# Fitting a minibinder to a trafficking protein particle complex subunit

A phenylalanine sits on a helix of this target, a trafficking protein particle complex subunit, amid greasy side chains bordered by acidic ones. Facing it is a 68-residue minibinder that makes contact through two helices and their connecting loop. All structures and binding outcomes here are predictions, with no affinity measurements behind them.

Target sequence: MSHVYYFVIVGTDDTPLYESELGLQFKDTAPSAKKEEARYLNQFVAHAALDIIDEAVCATNDLYLRTVDKYNELNVSCYVTPSNIRFILLHDNKADDSIRQFFIECHELYIKILCNPFYMINTPITSAPFDIRVKSLARRHLL

Starting binder: GEEEKERRKRELINDIISLLKLAAKRVEEAKVKKGPAYSAGGLKYFLKYVIFKVQQMLEELVEVERRQ

A model of the two together, with the target as the first chain:
């Protein structure tokens, strides 16, 4: 069974606007030291992949870049808006069509955030309704 | 309460320490490990993330101390 682990939306200043831990690579019974080490593995893999992602954007006109990197069993899939907002999903071999649809719908939610006149571009998205809807989309398309 | 305030401060400090330790470990591993994540470009982007998160946690720590 494929799993999803981490979703992040990265602003044009290369910092996260939204992060969601969707699952863990280790079981709850793992030693405490190993759990602590794994706590930031997803963030490391996702953010380190920005180098490859930024290069891949230059090679195509498609917003959906598919899987751009792999780290052990973690696949890094990416979707980049025309304004260079990067949507990144870490998963274990999840179906490409499901990921594409998830990204498209997350992009639509992000556009609604941009329509809020109180939201400043490139600032963290702290909306609880946004978080709930992203997690609902993940459950529908990815889990 | 004051008890909850001190608990939150301790949690933030522990999180900062954990993230900094992990960052140091990933940079150290780049001496022997290969791959895009351990390239200079990969490490640069990861360290930008680390700096951003530590700054956020420090701002929250200051805010916690200001609460009445």
């Amino acid at each position: 069974m494929s799993h999803v682990y981490y979703f992040v939306i990265v602003g044009t200043d290369d910092t996260p606007l939204y992060e969601s831990e969707l699952g863990l690579q280790f079981k709850d019974t793992a030693p405490s030291a190993k759990k602590e080490e794994a706590r930031y593995l997803n963030q490391f893999v996702a953010h380190a992949a920005l180098d490859i992602i930024d290069e891949a954007v230059c090679a195509t006109n498609d917003l959906y870049l598919r899987t751009v990197d792999k780290y052990n069993e973690l696949n890094v899939s990416c979707y980049v808006t025309p304004s260079n907002i990067r949507f990144i999903l870490l998963h274990d071999n999840k179906a490409d069509d499901s990921i594409r649809q998830f990204f498209i719908e997350c992009h639509e939610l992000y556009i609604k955030i941009l329509c809020n006149p109180f939201y400043m571009i490139n600032t963290p998205i702290t909306s609880a309704p946004f978080d709930i809807r992203v997690k609902s989309l993940a459950r529908r398309h990815l889990l | 309460g004051e008890e909850e305030k001190e608990r939150r401060k301790r949690e933030l400090i522990n999180d900062i320490i954990s993230l900094l330790k992990l960052a140091a470990k990933r940079v150290e591993e780049a001496k022997v490990k290969k791959g895009p994540a351990y390239s200079a470009g990969g490490l640069k982007y990861f360290l930008k993330y680390v700096i951003f998160k530590v700054q956020q946690m420090l701002e929250e720590l200051v805010e916690v101390e200001r609460r009445q």

Each trial changes the parent, meaning the best design so far, and is compared with it.

## Trial 1: L43M

L43M, in the binder's second helix, is predicted to weaken binding. Leucine only grazes target Phe44, and methionine finds no lasting contact. Although new contacts form elsewhere, binder Ala37 and Tyr38 come off Phe44, which may explain the loss.

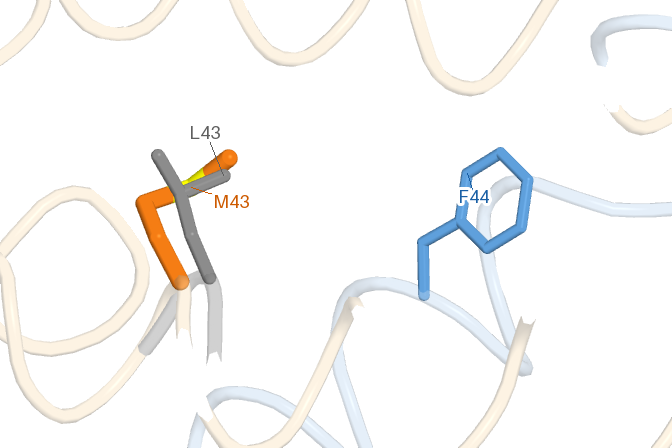
L43M beside target Phe44, with the old side chain gray, the new one orange and target residues blue. These views use one predicted model apiece and draw its polar contacts as dashes; the discussion ignores those that don't recur across predictions.

## Trial 2: F46Y

With F46Y, predicted affinity falls sharply. The parent's phenylalanine, on the second helix, rests against target Phe44, while the variant has no reliably modelled placement. The added hydroxyl may be hard to accommodate in a snug, greasy spot.

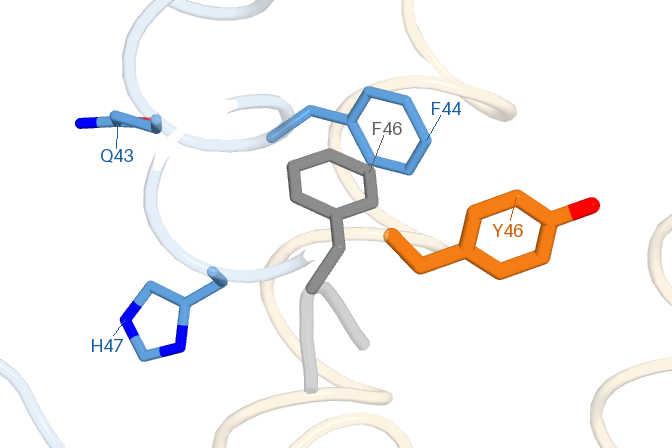
F46Y with target Gln43, Phe44 and His47.

## Trial 3: G42R

G42R makes the design far less likely to bind, by the model. This second-helix glycine brushes target Ala48 and Asp51. Arginine forms salt bridges to target Asp14, Asp51 and Asp54, but approaches the target's positive Arg86, and the binder docks differently. There is probably no room for it in the original arrangement.

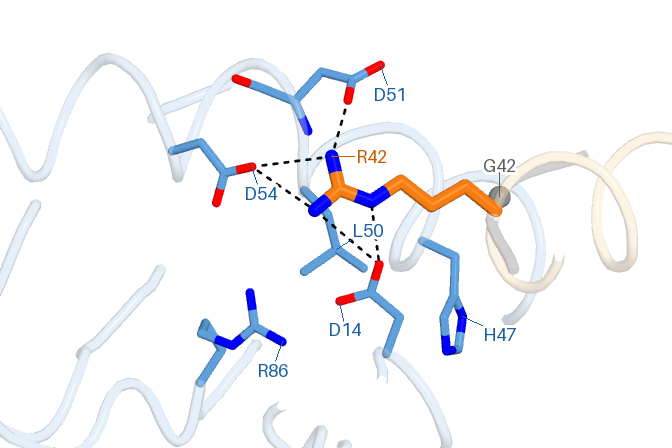
G42R, with the old binder overlaid on the new pose, near target Asp14, Asp51, Asp54 and Arg86.

## Trial 4: K48Y

K48Y is predicted to weaken binding greatly. The second-helix lysine lies against target Asp14 and pairs with its charge. Tyrosine leaves the model without a convincing complex, perhaps because a bulky ring suits this acidic loop poorly.

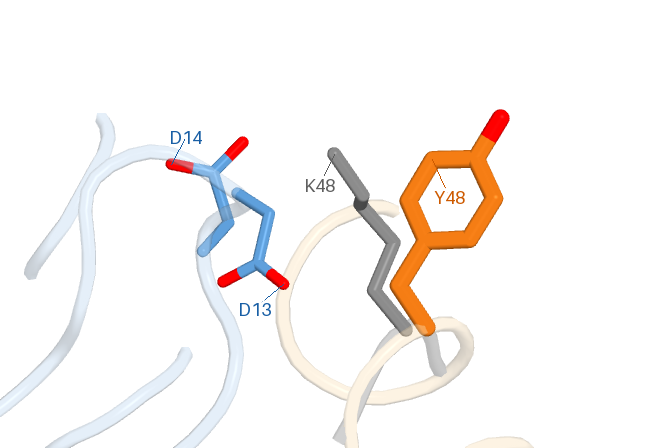
K48Y overlaid on the parent's pose, beside target Asp13 and Asp14.

## Trial 5: R26I

With R26I, predicted affinity rises. Both side chains reach target Phe44 from the first helix, but uncharged isoleucine plausibly makes a better hydrophobic partner. The binder's loop also gains packing, Pro36 against target Asp69 and Tyr38 against target Tyr71. This variant becomes the parent.

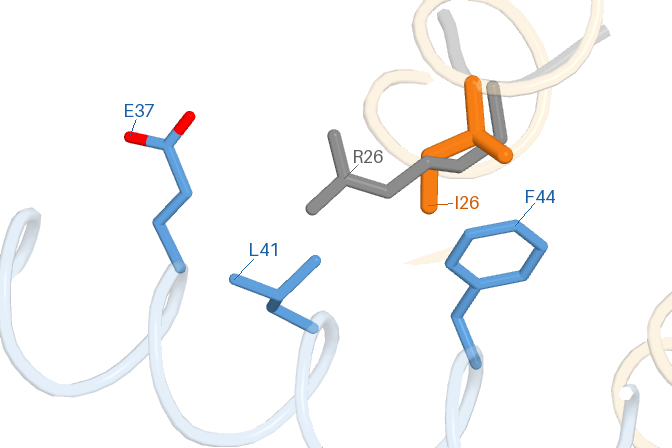
R26I with target Glu37, Leu41 and Phe44.

## Trial 6: L19F

L19F brings a large fall in predicted affinity. This first-helix position meets target Tyr40 either way, but the binder shifts, apparently to fit the ring. Despite new contacts elsewhere, its Pro36 leaves target Ile52 and Asp69, and its Ala37 leaves target Phe44.

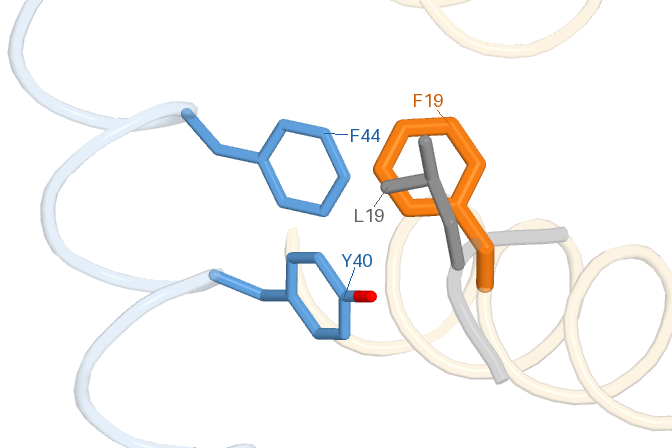
L19F with target Tyr40 and Phe44.

## Trial 7: Y45N

Y45N leaves predicted affinity about level. The second-helix tyrosine lies across target Asp14, Leu50 and Asp51 and hydrogen-bonds to Asp54. Asparagine still touches Leu50 and bonds to Asp51 instead, seemingly an even trade. The parent keeps tyrosine.

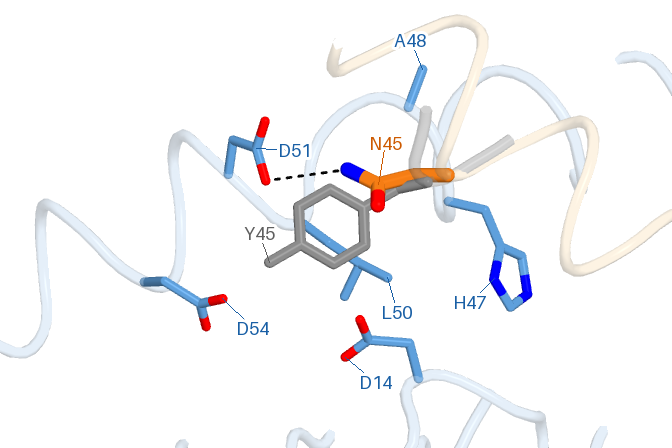
Y45N with target Asp14, Leu50, Asp51 and Asp54.

## Trial 8: Y49I

After Y49I, the model finds binding much less likely. From the second helix, tyrosine nestles among target Pro16, Glu19, Gln43 and His47, hydrogen-bonding to Glu19 and Gln43. Isoleucine has neither the reach nor the hydroxyl, which may be why no dependable docking emerges.

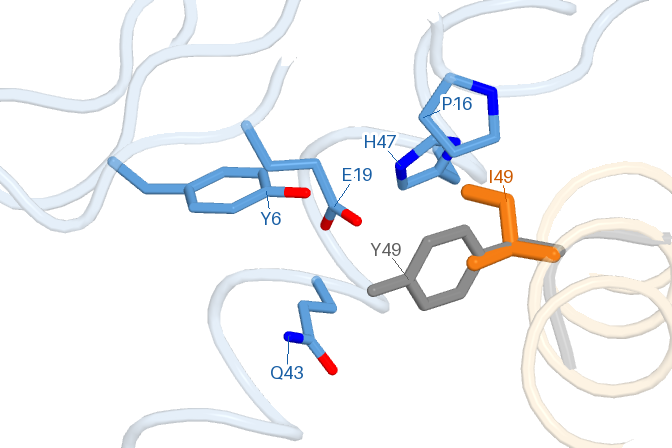
Y49I overlaid on the parent's pose, with target Pro16, Glu19, Gln43 and His47.

## Trial 9: K53N

K53N lowers predicted affinity. The second-helix lysine forms a salt bridge with target Glu19, whereas the shorter, neutral asparagine makes no consistent contact. Losing that charge pair is the likely cost.

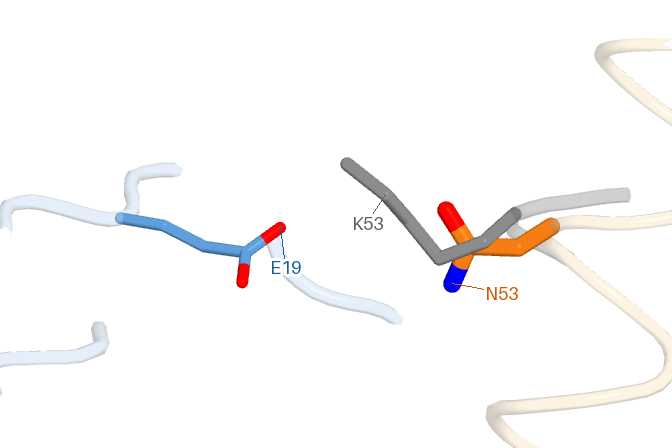
K53N with target Glu19.

## Trial 10: L43Y

L43Y is predicted to weaken binding severely. Tyrosine gives up leucine's light touch on target Phe44 and finds no stable partner. Binder Ala37 loses Phe44, as it does with L43M, and binder Glu29 nears the like-charged target Glu37. Position 43 may matter indirectly, by supporting the binder's loop.

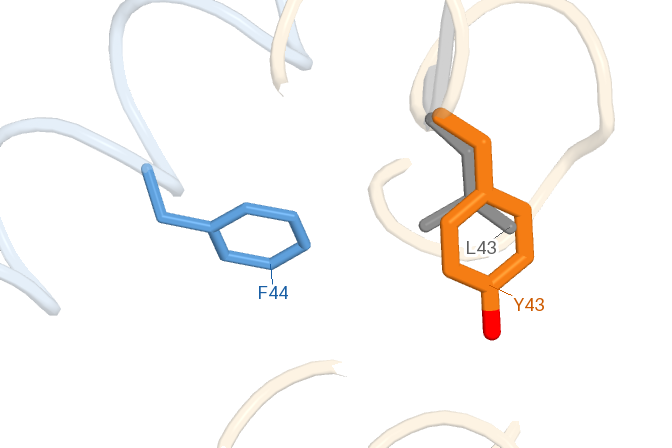
L43Y with target Phe44.

## Trial 11: G41Y

Predicted affinity drops steeply with G41Y. Glycine, early in the second helix, just skims target Asp51, and the tyrosine variant cannot be placed with confidence. A rigid ring may crowd this acidic edge.

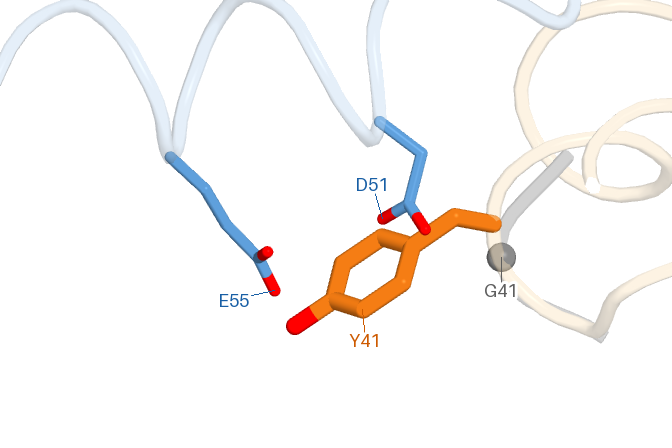
G41Y overlaid on the parent's pose, near target Asp51 and Glu55.

## Trial 12: F46V

F46V makes binding far less likely in the model. Valine still touches target Phe44 and adds target Ala48, but binder Tyr38 loses its hold on Phe44. A small, branched side chain probably cannot fill the space as the ring does.

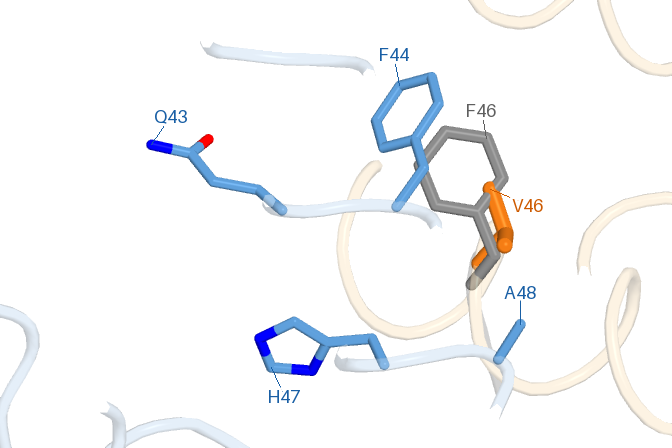
F46V with target Gln43, Phe44, His47 and Ala48.

## Trial 13: Y38Q

Y38Q, in the binder's loop, greatly weakens predicted binding. Tyrosine leans on target Phe44 and Tyr71 and hydrogen-bonds to the latter, while glutamine holds neither. Binder Pro36 and Ala37 lose their packing too, suggesting that the ring anchors the loop.

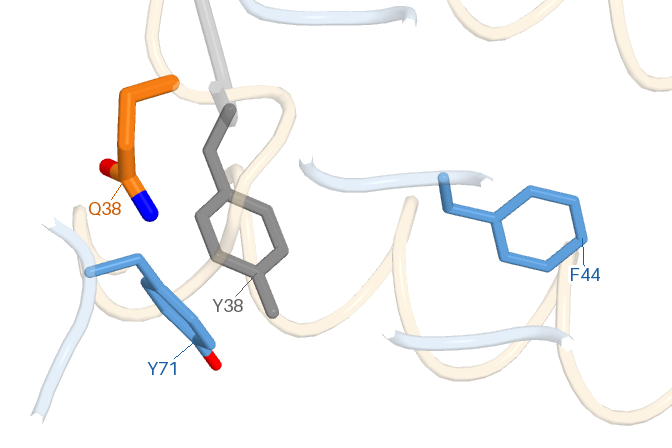
Y38Q with target Phe44 and Tyr71.

## Trial 14: G41K

G41K makes little difference to predicted affinity. Lysine settles against target Asp51, which glycine hardly reaches, while the binder loses its salt bridge to target Glu37 and its packing on target Asp69. Flexibility and positive charge may let lysine fit where tyrosine struggles. The change is not kept.

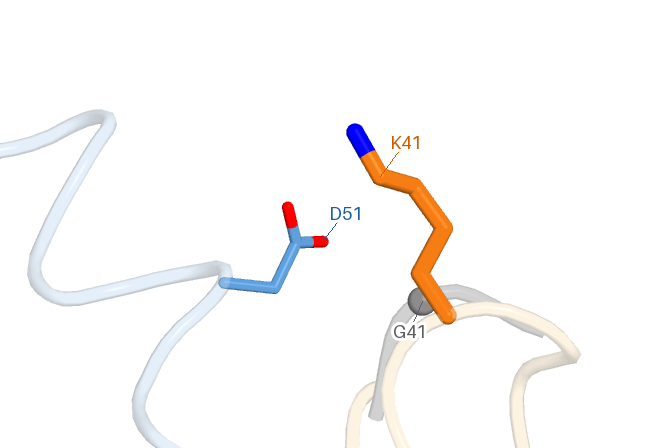
G41K with target Asp51.

## Trial 15: L22F

L22F is predicted to strengthen binding greatly. On the first helix, leucine contacts only target Tyr40, whereas phenylalanine spans target Tyr40, Leu41 and Phe44. The broader ring probably buries more of this hydrophobic patch. The change joins R26I in the parent.

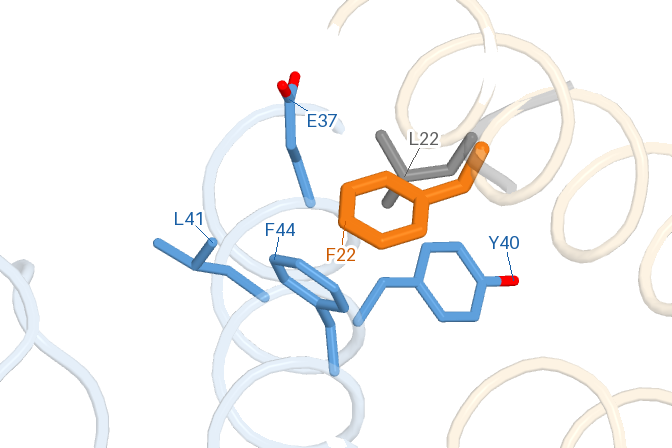
L22F with target Glu37, Tyr40, Leu41 and Phe44.

## Trial 16: K48N

With K48N, predicted affinity holds roughly steady. Asparagine gives up lysine's packing and salt bridge with target Asp14, so that pairing seems dispensable. The K48Y penalty therefore more likely comes from the ring than from the lost charge. The parent retains lysine.

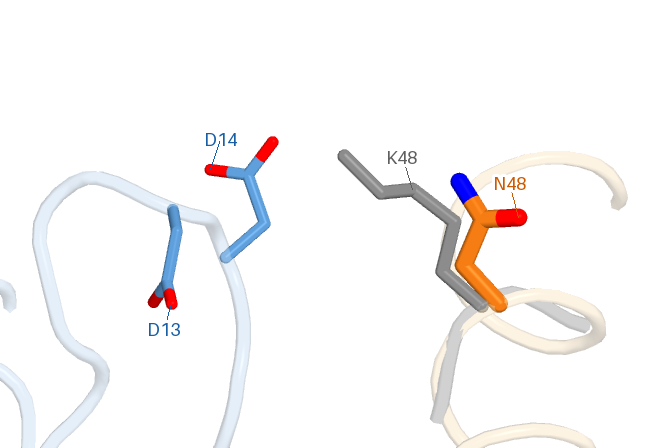
K48N with target Asp13 and Asp14.

## Trial 17: Y38V

Y38V leaves the design less likely to bind, by the model. Valine only brushes target Phe44 and lacks tyrosine's contacts with target Tyr71, while binder Pro36 slips off target Asp69. Being hydrophobic is apparently not enough here.

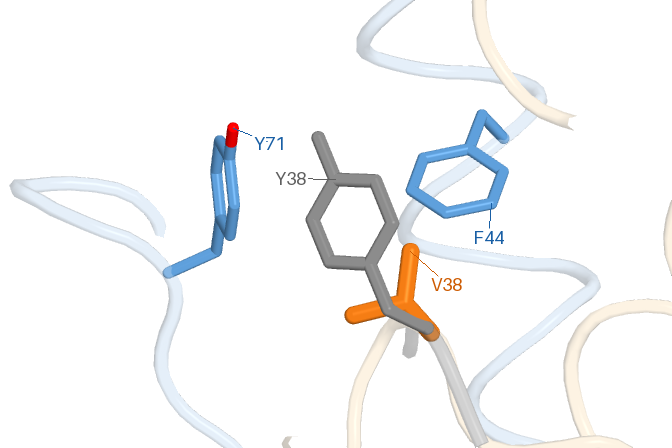
Y38V with target Phe44 and Tyr71.

## Trial 18: P36S

P36S leaves predicted binding essentially unchanged. The loop proline sits against target Ile52 and Asp69. Serine keeps the Ile52 contact and hydrogen-bonds to Asp69, which may offset the lost packing. Proline stays.

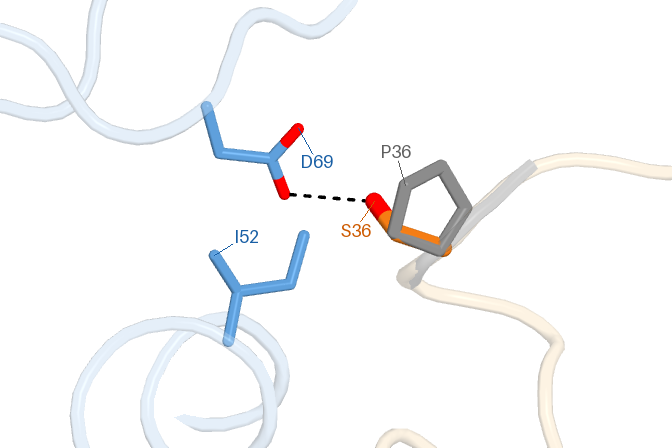
P36S with target Ile52 and Asp69.

## The resulting design: L22F/R26I

The best design overall carries L22F/R26I, and its predicted affinity is far above that of the start, with a confidently modelled interface.

Final binder: GEEEKERRKRELINDIISLLKFAAKIVEEAKVKKGPAYSAGGLKYFLKYVIFKVQQMLEELVEVERRQ

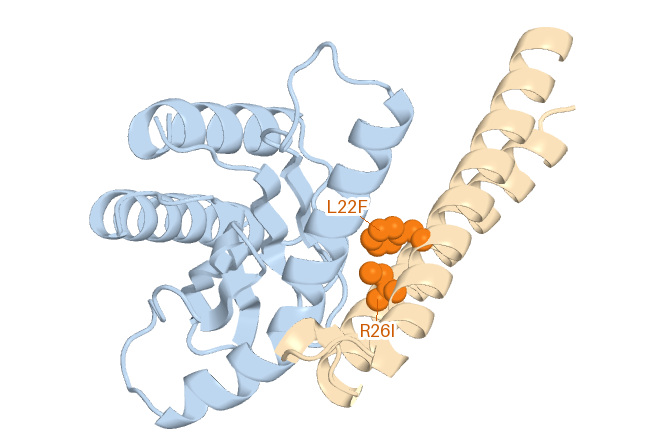
The whole final complex, with the target pale blue, the binder pale orange and the L22F/R26I side chains as orange spheres.

## What this target wants from a binder

The predictions favor close hydrophobic cover of target Tyr40, Leu41 and Phe44. The binder supplies it with Leu19, Phe22 and Ile26 on the first helix, Phe46 on the second, and Tyr38 in the loop, which also reaches target Tyr71. Shape appears to matter as much as greasiness, since replacing leucine with phenylalanine helps at position 22 and hurts at 19.

Around target Glu19, the model prefers a hydrogen-bonding ring at binder position 49 and a long, positive side chain at 53. Other binder positions are more forgiving, accepting serine at 36, lysine at 41 and asparagine at 45 or 48.

On the binder, the predictions argue against arginine in place of Gly42, tyrosine at 41 or 48, and giving up the rings at 38, 46 or 49. Even an added hydroxyl on Phe46 is costly. They also favor keeping binder Leu43, which scarcely meets the target yet loses predicted affinity with either replacement tried.